# Editing a minibinder against an archaeal DNA polymerase

The target, from a Nitrososphaerota DNA-directed DNA polymerase: METLNLGDIHGIGKKTQQKLAEENIETISQAKSLDIFALINMFGRKSGTYIYNAIRGIDDEPVTIRAPMLQLSKISTLTEDSVDYAFLEKSLLVLCEKLHLSILKENRMFRSVGIHLTQDDLSTKTRSRMLRNPTLSLDELKKVSRQLLKEALEDQSALIRRLGVKVSELSDIEGQSDITSYF

The starting design, a 73-residue minibinder: NLVYSMWPQMEALMERLEELKKDGSPEQVAEAVKAVPELVEEVDEYDVGLDIDLIFYLLNLADIVAEKYKKKQ

Here is the predicted structure of the unmutated complex.
Amino acid sequence: METLNLGDIHGIGKKTQQKLAEENIETISQAKSLDIFALINMFGRKSGTYIYNAIRGIDDEPVTIRAPMLQLSKISTLTEDSVDYAFLEKSLLVLCEKLHLSILKENRMFRSVGIHLTQDDLSTKTRSRMLRNPTLSLDELKKVSRQLLKEALEDQSALIRRLGVKVSELSDIEGQSDITSYF
Amino acid sequence: NLVYSMWPQMEALMERLEELKKDGSPEQVAEAVKAVPELVEEVDEYDVGLDIDLIFYLLNLADIVAEKYKKKQ
Repeated sequence: METLNLGDIHGIGKKTQQKLAEENIETISQAKSLDIFALINMFGRKSGTYIYNAIRGIDDEPVTIRAPMLQLSKISTLTEDSVDYAFLEKSLLVLCEKLHLSILKENRMFRSVGIHLTQDDLSTKTRSRMLRNPTLSLDELKKVSRQLLKEALEDQSALIRRLGVKVSELSDIEGQSDITSYF
Repeated sequence: NLVYSMWPQMEALMERLEELKKDGSPEQVAEAVKAVPELVEEVDEYDVGLDIDLIFYLLNLADIVAEKYKKKQ
């Protein structure tokens, strides 16, 4: 009986082989019996999905040219489902702070703010607003996000499970007419 | 020349969840449900231009699969 060696697959090293062997998986044929989620549970999403494809001969496409981002976002699943504005606002503002770190890292202004809500029936509700001028302002991000949340909740009775905040309509800082005012 | 390395992986996860929603063994569903916390953790690190709607779709689909199989138990 002939068995193929998992070590012959690029990116599958000795530690990965050892962990699979602990689960009685030593051949490519045996490894193919694992569901993609089993591999994610064993190795994490990035490594697990790589292994899943690699044992099937599916090419991993490398990132060779980085395109400009069209949007940035942050998402949170709430610790408990809620319709309480104060709780939701607090969670939203934390997301705004995390998102703003990403905005500063990319060094691009945004002109649109959006929020996304997942309700307890798993339906999604969205609100967005175009700003008059592009900005980098955390205070403006928080202000607009707060307004959108209030509007989204005005006639809401379903509990909210997940929040998302995004910025879009991104632009470079250079060439803006009132640069000194965007902070 | 636009290449998002994370998107093909997200598509594979969504496709598998759709399969499990229709026809999945208890063991397959349990593995998918166990992976959800890792998926949520990975989403919190996404700032590379992934569409927020697609991320929400993935997480909501995982919850639908989990709830469907809880009802059958």

The site had two main parts. The binder's first two helices lay against a helical patch of the target, built around Ile36, Phe37 and Ile40 and flanked by Asp35 and Arg45. Its third helix crossed a sheet carrying the target's Ile75 and His116 and the basic Arg161, Arg162 and Lys166.

All structures and outcomes here came from computation, and none from an assay.

Trial 1. Leu13Tyr+Leu17Asn changed two leucines in the binder's first helix. Both had rested on the target's Phe37, and Leu13 also touched Ile36 and Ile40. The consequence was greatly weakened predicted binding, and the starting design stayed. No reliable pose emerged. Polar groups probably suited this greasy patch poorly, though neither edit was tried alone.

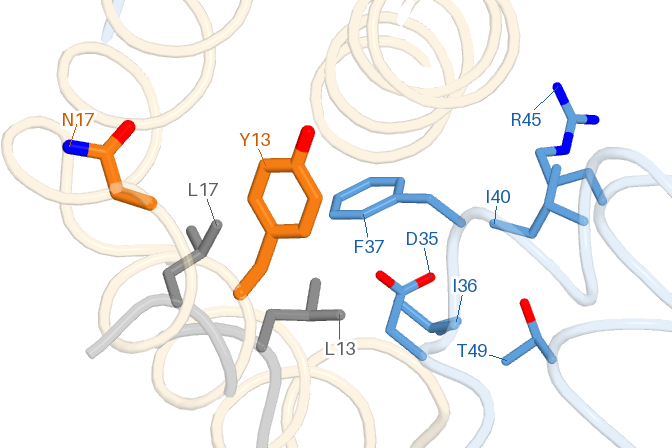
Leu13Tyr+Leu17Asn near the target's Ile36, Phe37 and Ile40, with old side chains gray, new ones orange and target residues blue. Here and below, any dashes link polar atoms that lie close in one sampled model; the discussion ignores those that don't recur across predictions.

Trial 2. Let's talk about Phe56Met, in the third helix, where the ring had covered the target's Ile75, His116, Thr118 and Arg162 through Gly164. It helped predicted binding and was carried forward. Methionine touched only Ile75 and Arg162, the pose shifted, and the binder's Arg16 lost its salt bridge to Asp35. Despite fewer contacts, a flexible side chain may have let the helix settle better on the sheet.

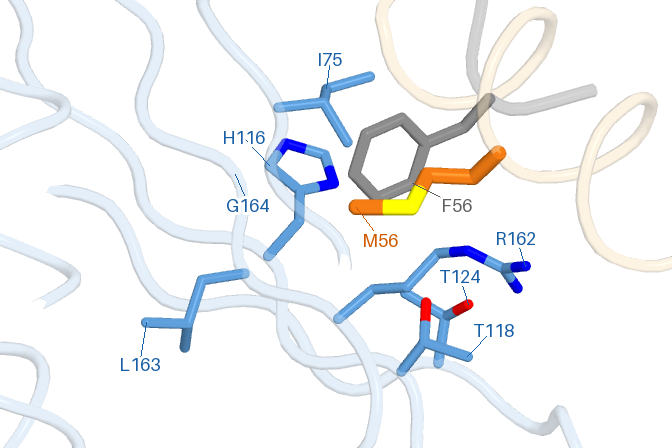
Phe56Met beside the target's Ile75, His116 and Arg162.

Trial 3. Ala32, in the second helix, had no consistent target contact at this stage, and Asp51, in a loop, grazed the target's Gln71. With Ala32Gly+Asp51Tyr swapped in, the design ended up a far weaker predicted binder and was dropped. Its pose was too uncertain to read. Glycine may have loosened the helix, or tyrosine crowded the loop.

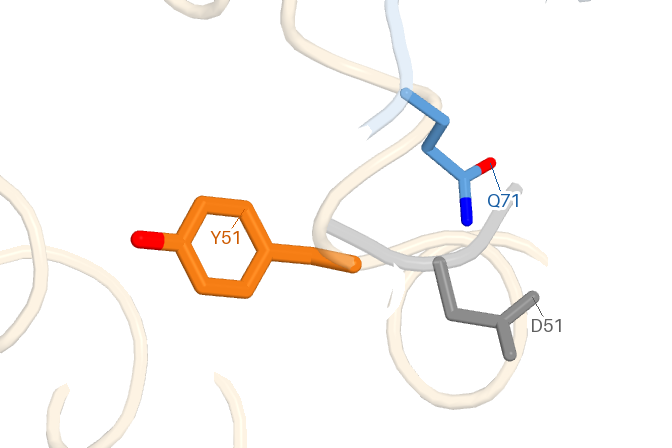
Asp51Tyr near the target's Gln71, with the variant laid onto the earlier pose.

Trial 4. Glu42, in the second helix, was making no lasting contact. Swapping in Glu42Leu left predicted binding about as good, and the best design so far stood. Leucine found no partner either, which probably explains the small effect.

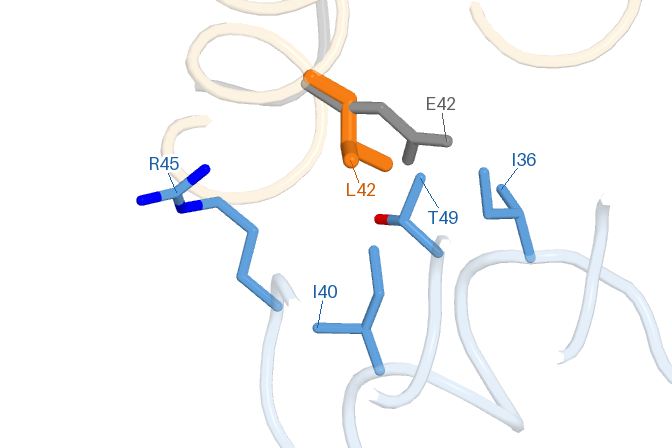
Glu42Leu near the target's Ile40 and Arg45, with the old binder laid onto the new pose.

Trial 5. Pro8Val+Glu11Lys replaced two first-helix residues that had no regular hold on the target. The result was stronger predicted binding, and both were kept. Val8 brushed the target's Asn53, and Lys11 its Ile58 and Asp60. The pose shifted, bringing the binder's Tyr4 onto Glu61 and Trp7 onto Pro62 and Ile65. Removing a proline may have steadied the helix, while lysine plausibly suited the acidic loop nearby.

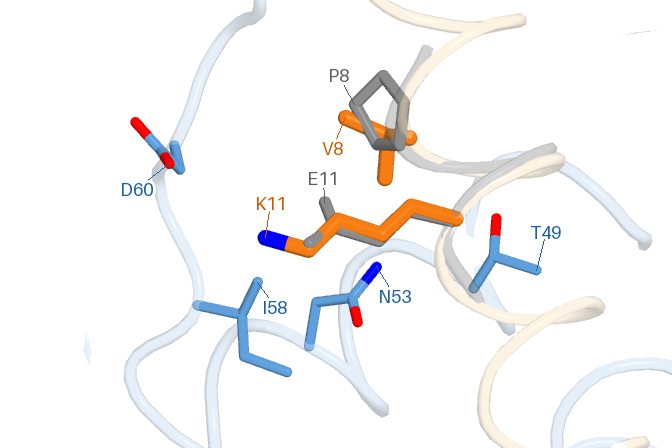
Pro8Val+Glu11Lys near the target's Asn53, Ile58 and Asp60, with the old binder laid onto the new pose.

Trial 6. Next came Val8Ala+Leu59Glu. Val8 had skimmed the target's Asn53, and Leu59, in the third helix, had leaned on Arg162. The pair hurt predicted binding and was discarded. Ala8 made only faint contacts, while Glu59 added a salt bridge to Arg162. That bridge may not have repaid the cost of shielding a charge from water, but the alanine could also have been responsible.

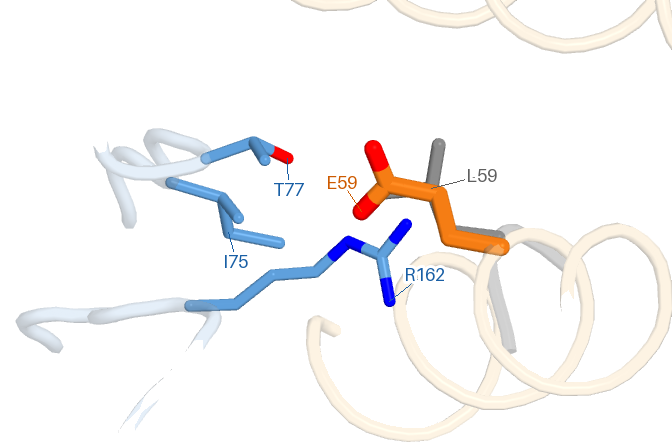
Leu59Glu beside the target's Ile75, Thr77 and Arg162.

Trial 7. The binder's Tyr4 had touched the target's Glu61, Arg16 had paired with Asp35 again while lying on Ile36 and Phe37, and Asp53 had hydrogen-bonded to His116. With Tyr4Lys+Arg16Asn+Asp53His, the design came out a much weaker predicted binder and was set aside. Lys4 hardly reached Glu61, Asn16 lost its partners, and His53 merely packed against His116. The pose moved and Trp7 lost its contacts too, so the damage was probably shared.

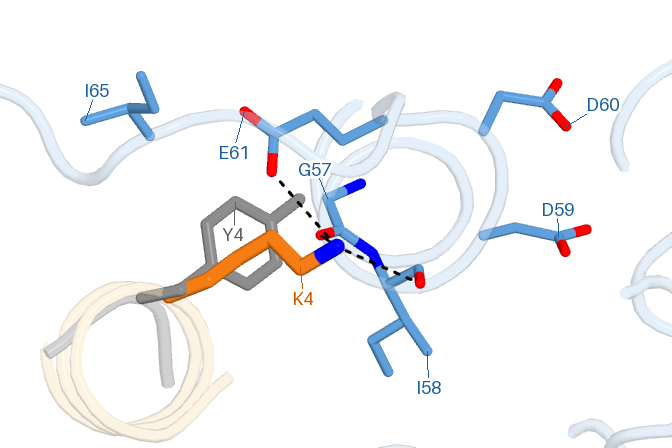
Tyr4Lys near the target's Asp59, Asp60 and Glu61.

Trial 8. In the third helix, Asp53 had bonded to the target's His116 and Ile55 had rested on Ile75. Swapping in Asp53Glu+Ile55Lys left a stronger predicted binder, which became the best design so far. Glu53 lay against His116 and formed a salt bridge with Lys166. Lys55 kept the Ile75 contact and hydrogen-bonded to Ser73's side chain and backbone. Extra reach probably helped, though the credit cannot be divided.

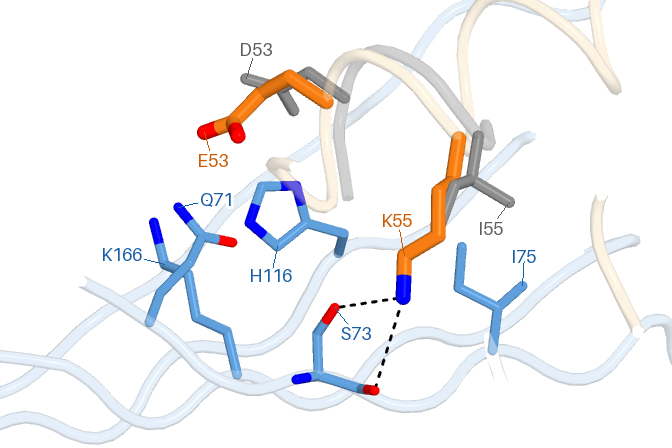
Asp53Glu+Ile55Lys among the target's Ser73, Ile75, His116 and Lys166.

Trial 9. Leu59Ile altered the binder residue lying on the target's Arg162. The consequence was sharply weakened predicted binding, so leucine stayed. Ile59 touched both Arg162 and Ile75, while the binder's Asp44 and Asp47 lost bonds to Lys74. The local contacts did not explain so large a drop.

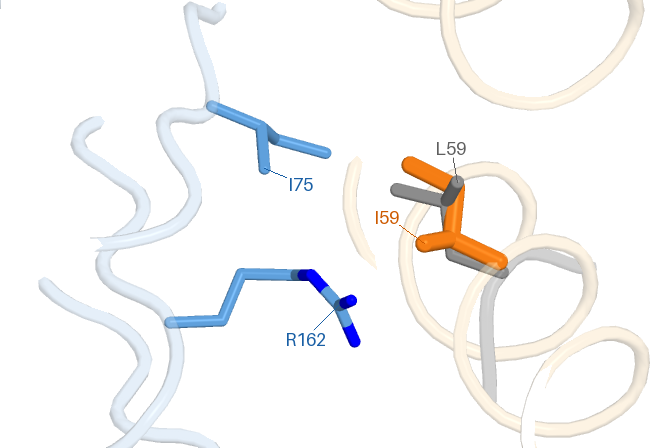
Leu59Ile beside the target's Ile75 and Arg162.

Trial 10. Consider Glu38Gln+Gly49Glu. Glu38, in the second helix, had grazed the target's Arg45, and the loop residue Gly49 had skimmed Ala67, Pro68, Met69 and Gln71. The edits hurt predicted binding and were not kept. Gln38 remained marginal, while Glu49 hydrogen-bonded to the backbone from Met69 to Gln71. Elsewhere, the binder's Leu20 left Phe37, so the new bonds may have come at the helical patch's expense.

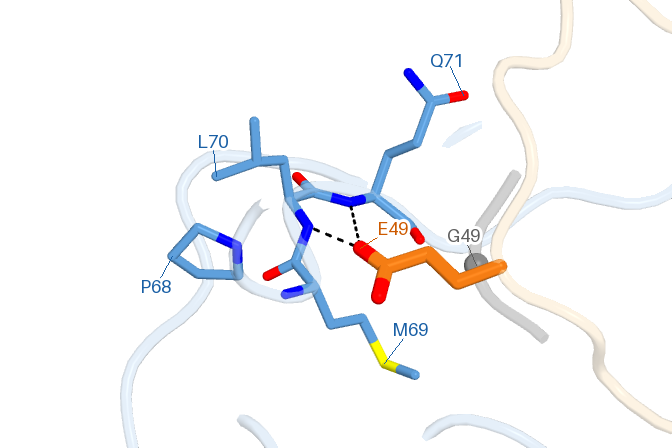
Gly49Glu beside the target's Pro68, Met69, Leu70 and Gln71.

Trial 11. In the second helix, Glu42 now formed a salt bridge with the target's Arg45, and Asp44 hydrogen-bonded along the strand at Lys74 and Ile75. With Glu42Ser+Asp44Leu, the design ended up a weaker predicted binder and was dropped. Ser42 still hydrogen-bonded to Arg45, but Leu44 only packed on Ile75. Losing the strand bonds was a plausible cause, as was removing two acids near basic residues.

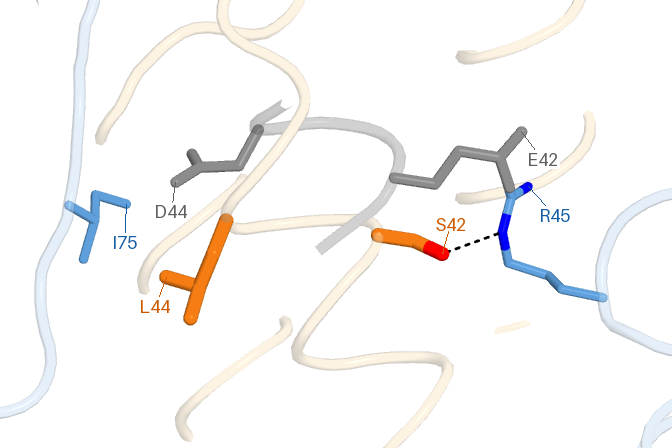
Glu42Ser+Asp44Leu near the target's Arg45 and Ile75, with the old binder laid onto the new pose.

Trial 12. Leu59 still rested on the target's Arg162. Swapping in Leu59Gln left an about equally good predicted binder, and leucine was retained. Glutamine packed on the same arginine, suggesting that this contact did not require a hydrophobic side chain.

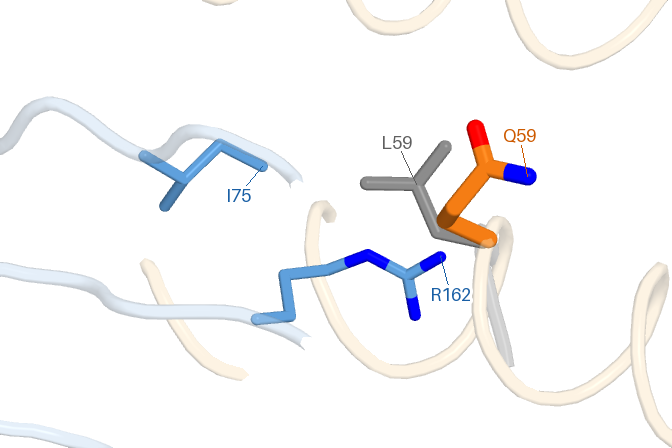
Leu59Gln beside the target's Ile75 and Arg162.

Trial 13. Tyr46Asn+Leu50Ile+Leu59Ile changed a second-helix tyrosine with no settled contact, a loop leucine grazing the target's Gln71 and Ser73, and the leucine on Arg162. The consequence was strengthened predicted binding, and all three were carried forward. Asn46 stayed clear of the target, Ile50 brushed Ser73 and Ile59 lay on Arg162. Elsewhere, the binder's Lys11 gained a salt bridge to Asp60. Since Leu59Ile alone had fared so badly, its effect apparently depended on its companions, in a way the contacts left unexplained.

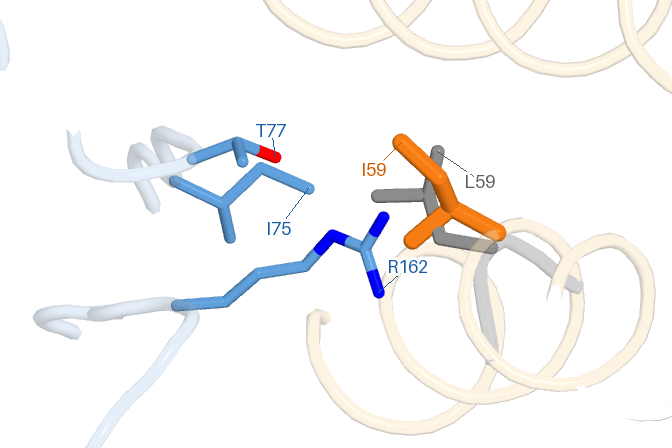
Leu59Ile near the target's Ile75, Thr77 and Arg162.

Trial 14. Let's talk about Leu13Phe, where leucine had sat on the target's Ile36 and Phe37. It made little difference to predicted binding and was not adopted. The ring also reached Ile40 and Arg45, but the binder's Gln9 and Gln28 lost contacts, perhaps cancelling the gain. Apparently there was room for a ring, so size alone was unlikely to explain the first trial.

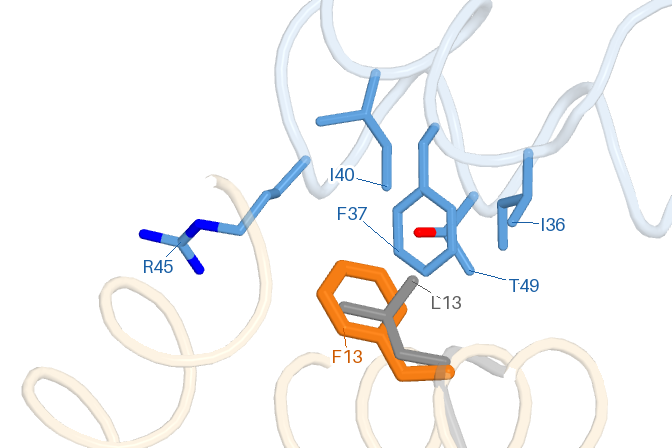
Leu13Phe against the target's Ile36, Phe37, Ile40 and Arg45.

Trial 15. The binder's Glu45 had just reached the target's Lys74, while Glu53 had lain on His116 and paired with Lys166. With Glu45Met+Glu53Met swapped in, predicted binding ended up far weaker, and both were discarded. Met45 grazed Lys105, and Met53 kept His116 but could form no salt bridge. As in trial 7, a large drop accompanied the loss of the acid at 53, though neither trial isolated it.

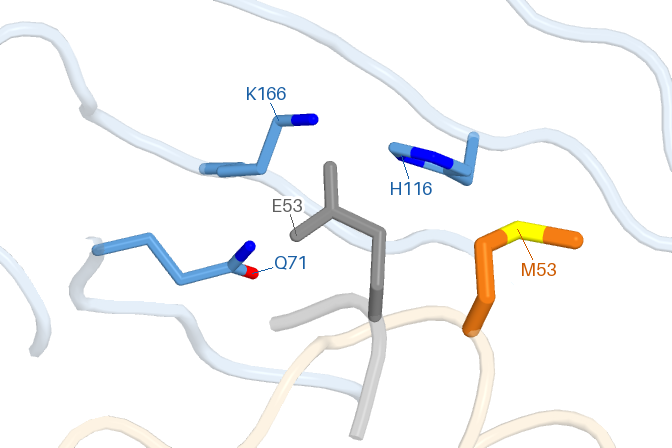
Glu53Met near the target's Gln71, His116 and Lys166.

Trial 16. The binder's Tyr4 had rested on the target's Pro62, and Glu42 had paired with Arg45. Swapping in Tyr4Leu+Glu42Lys left a weaker predicted binder, so the best design so far stood. Neither new residue held a contact, the pose shifted, and the binder's Gln9 lost its packing on Arg45, Lys46 and Thr49. Lysine may have been repelled by Arg45, and leucine may have been too short to reach the loop.

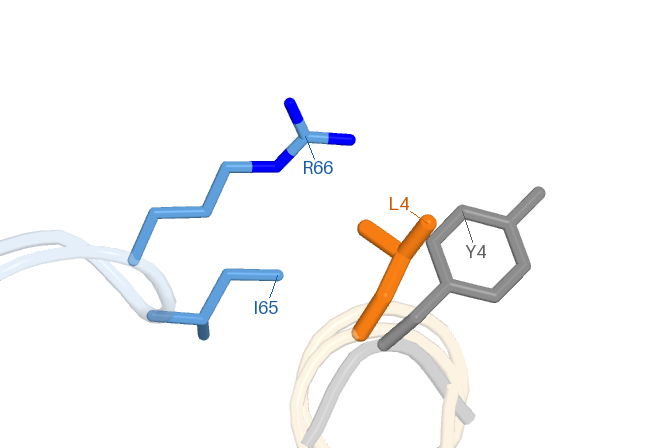
Tyr4Leu near the target's Ile65 and Arg66, with the old binder laid onto the new pose.

The overall best was the design from trial 13: NLVYSMWVQMKALMERLEELKKDGSPEQVAEAVKAVPELVEEVDENDVGIDIELKMYLINLADIVAEKYKKKQ

It carried Pro8Val+Glu11Lys+Tyr46Asn+Leu50Ile+Asp53Glu+Ile55Lys+Phe56Met+Leu59Ile. Its predicted binding was far better than the starting design's, and its interface was modelled with confidence.

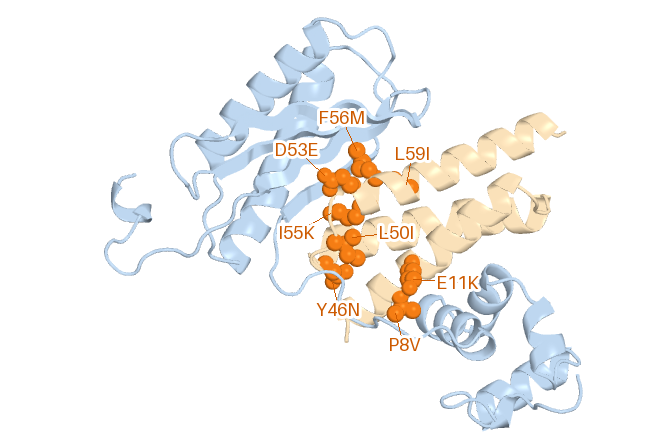
The final complex, with the target pale blue, the binder pale orange and side chains that differ from the start as orange spheres.

So what does this target want? On its helical patch, the predictions favored nonpolar cover for Phe37 from binder positions 13, 20, 32 and 35, with leucine or phenylalanine at 13. Around it, the best design paired binder Arg16 with target Asp35 and binder Lys11 with target Asp60, and set Tyr4 and Trp7 against the target's loop at Glu61 and Pro62.

On the sheet, the predictions favored methionine over phenylalanine at binder position 56, next to Ile52, with glutamate at 53 reaching the target's Lys166 and lysine at 55 reaching Ser73. The binder's Asp44 bonded along the strand, while its Asp63 and Glu67, never varied, met the target's arginines.

The predictions argued against polar residues at binder positions 13 and 17 together, against removing the acids at 44 and 53, and against lysine at 42, though all this evidence came from combined edits. Position 59 depended on context, and extra contacts, even a new salt bridge, did not guarantee better predicted binding.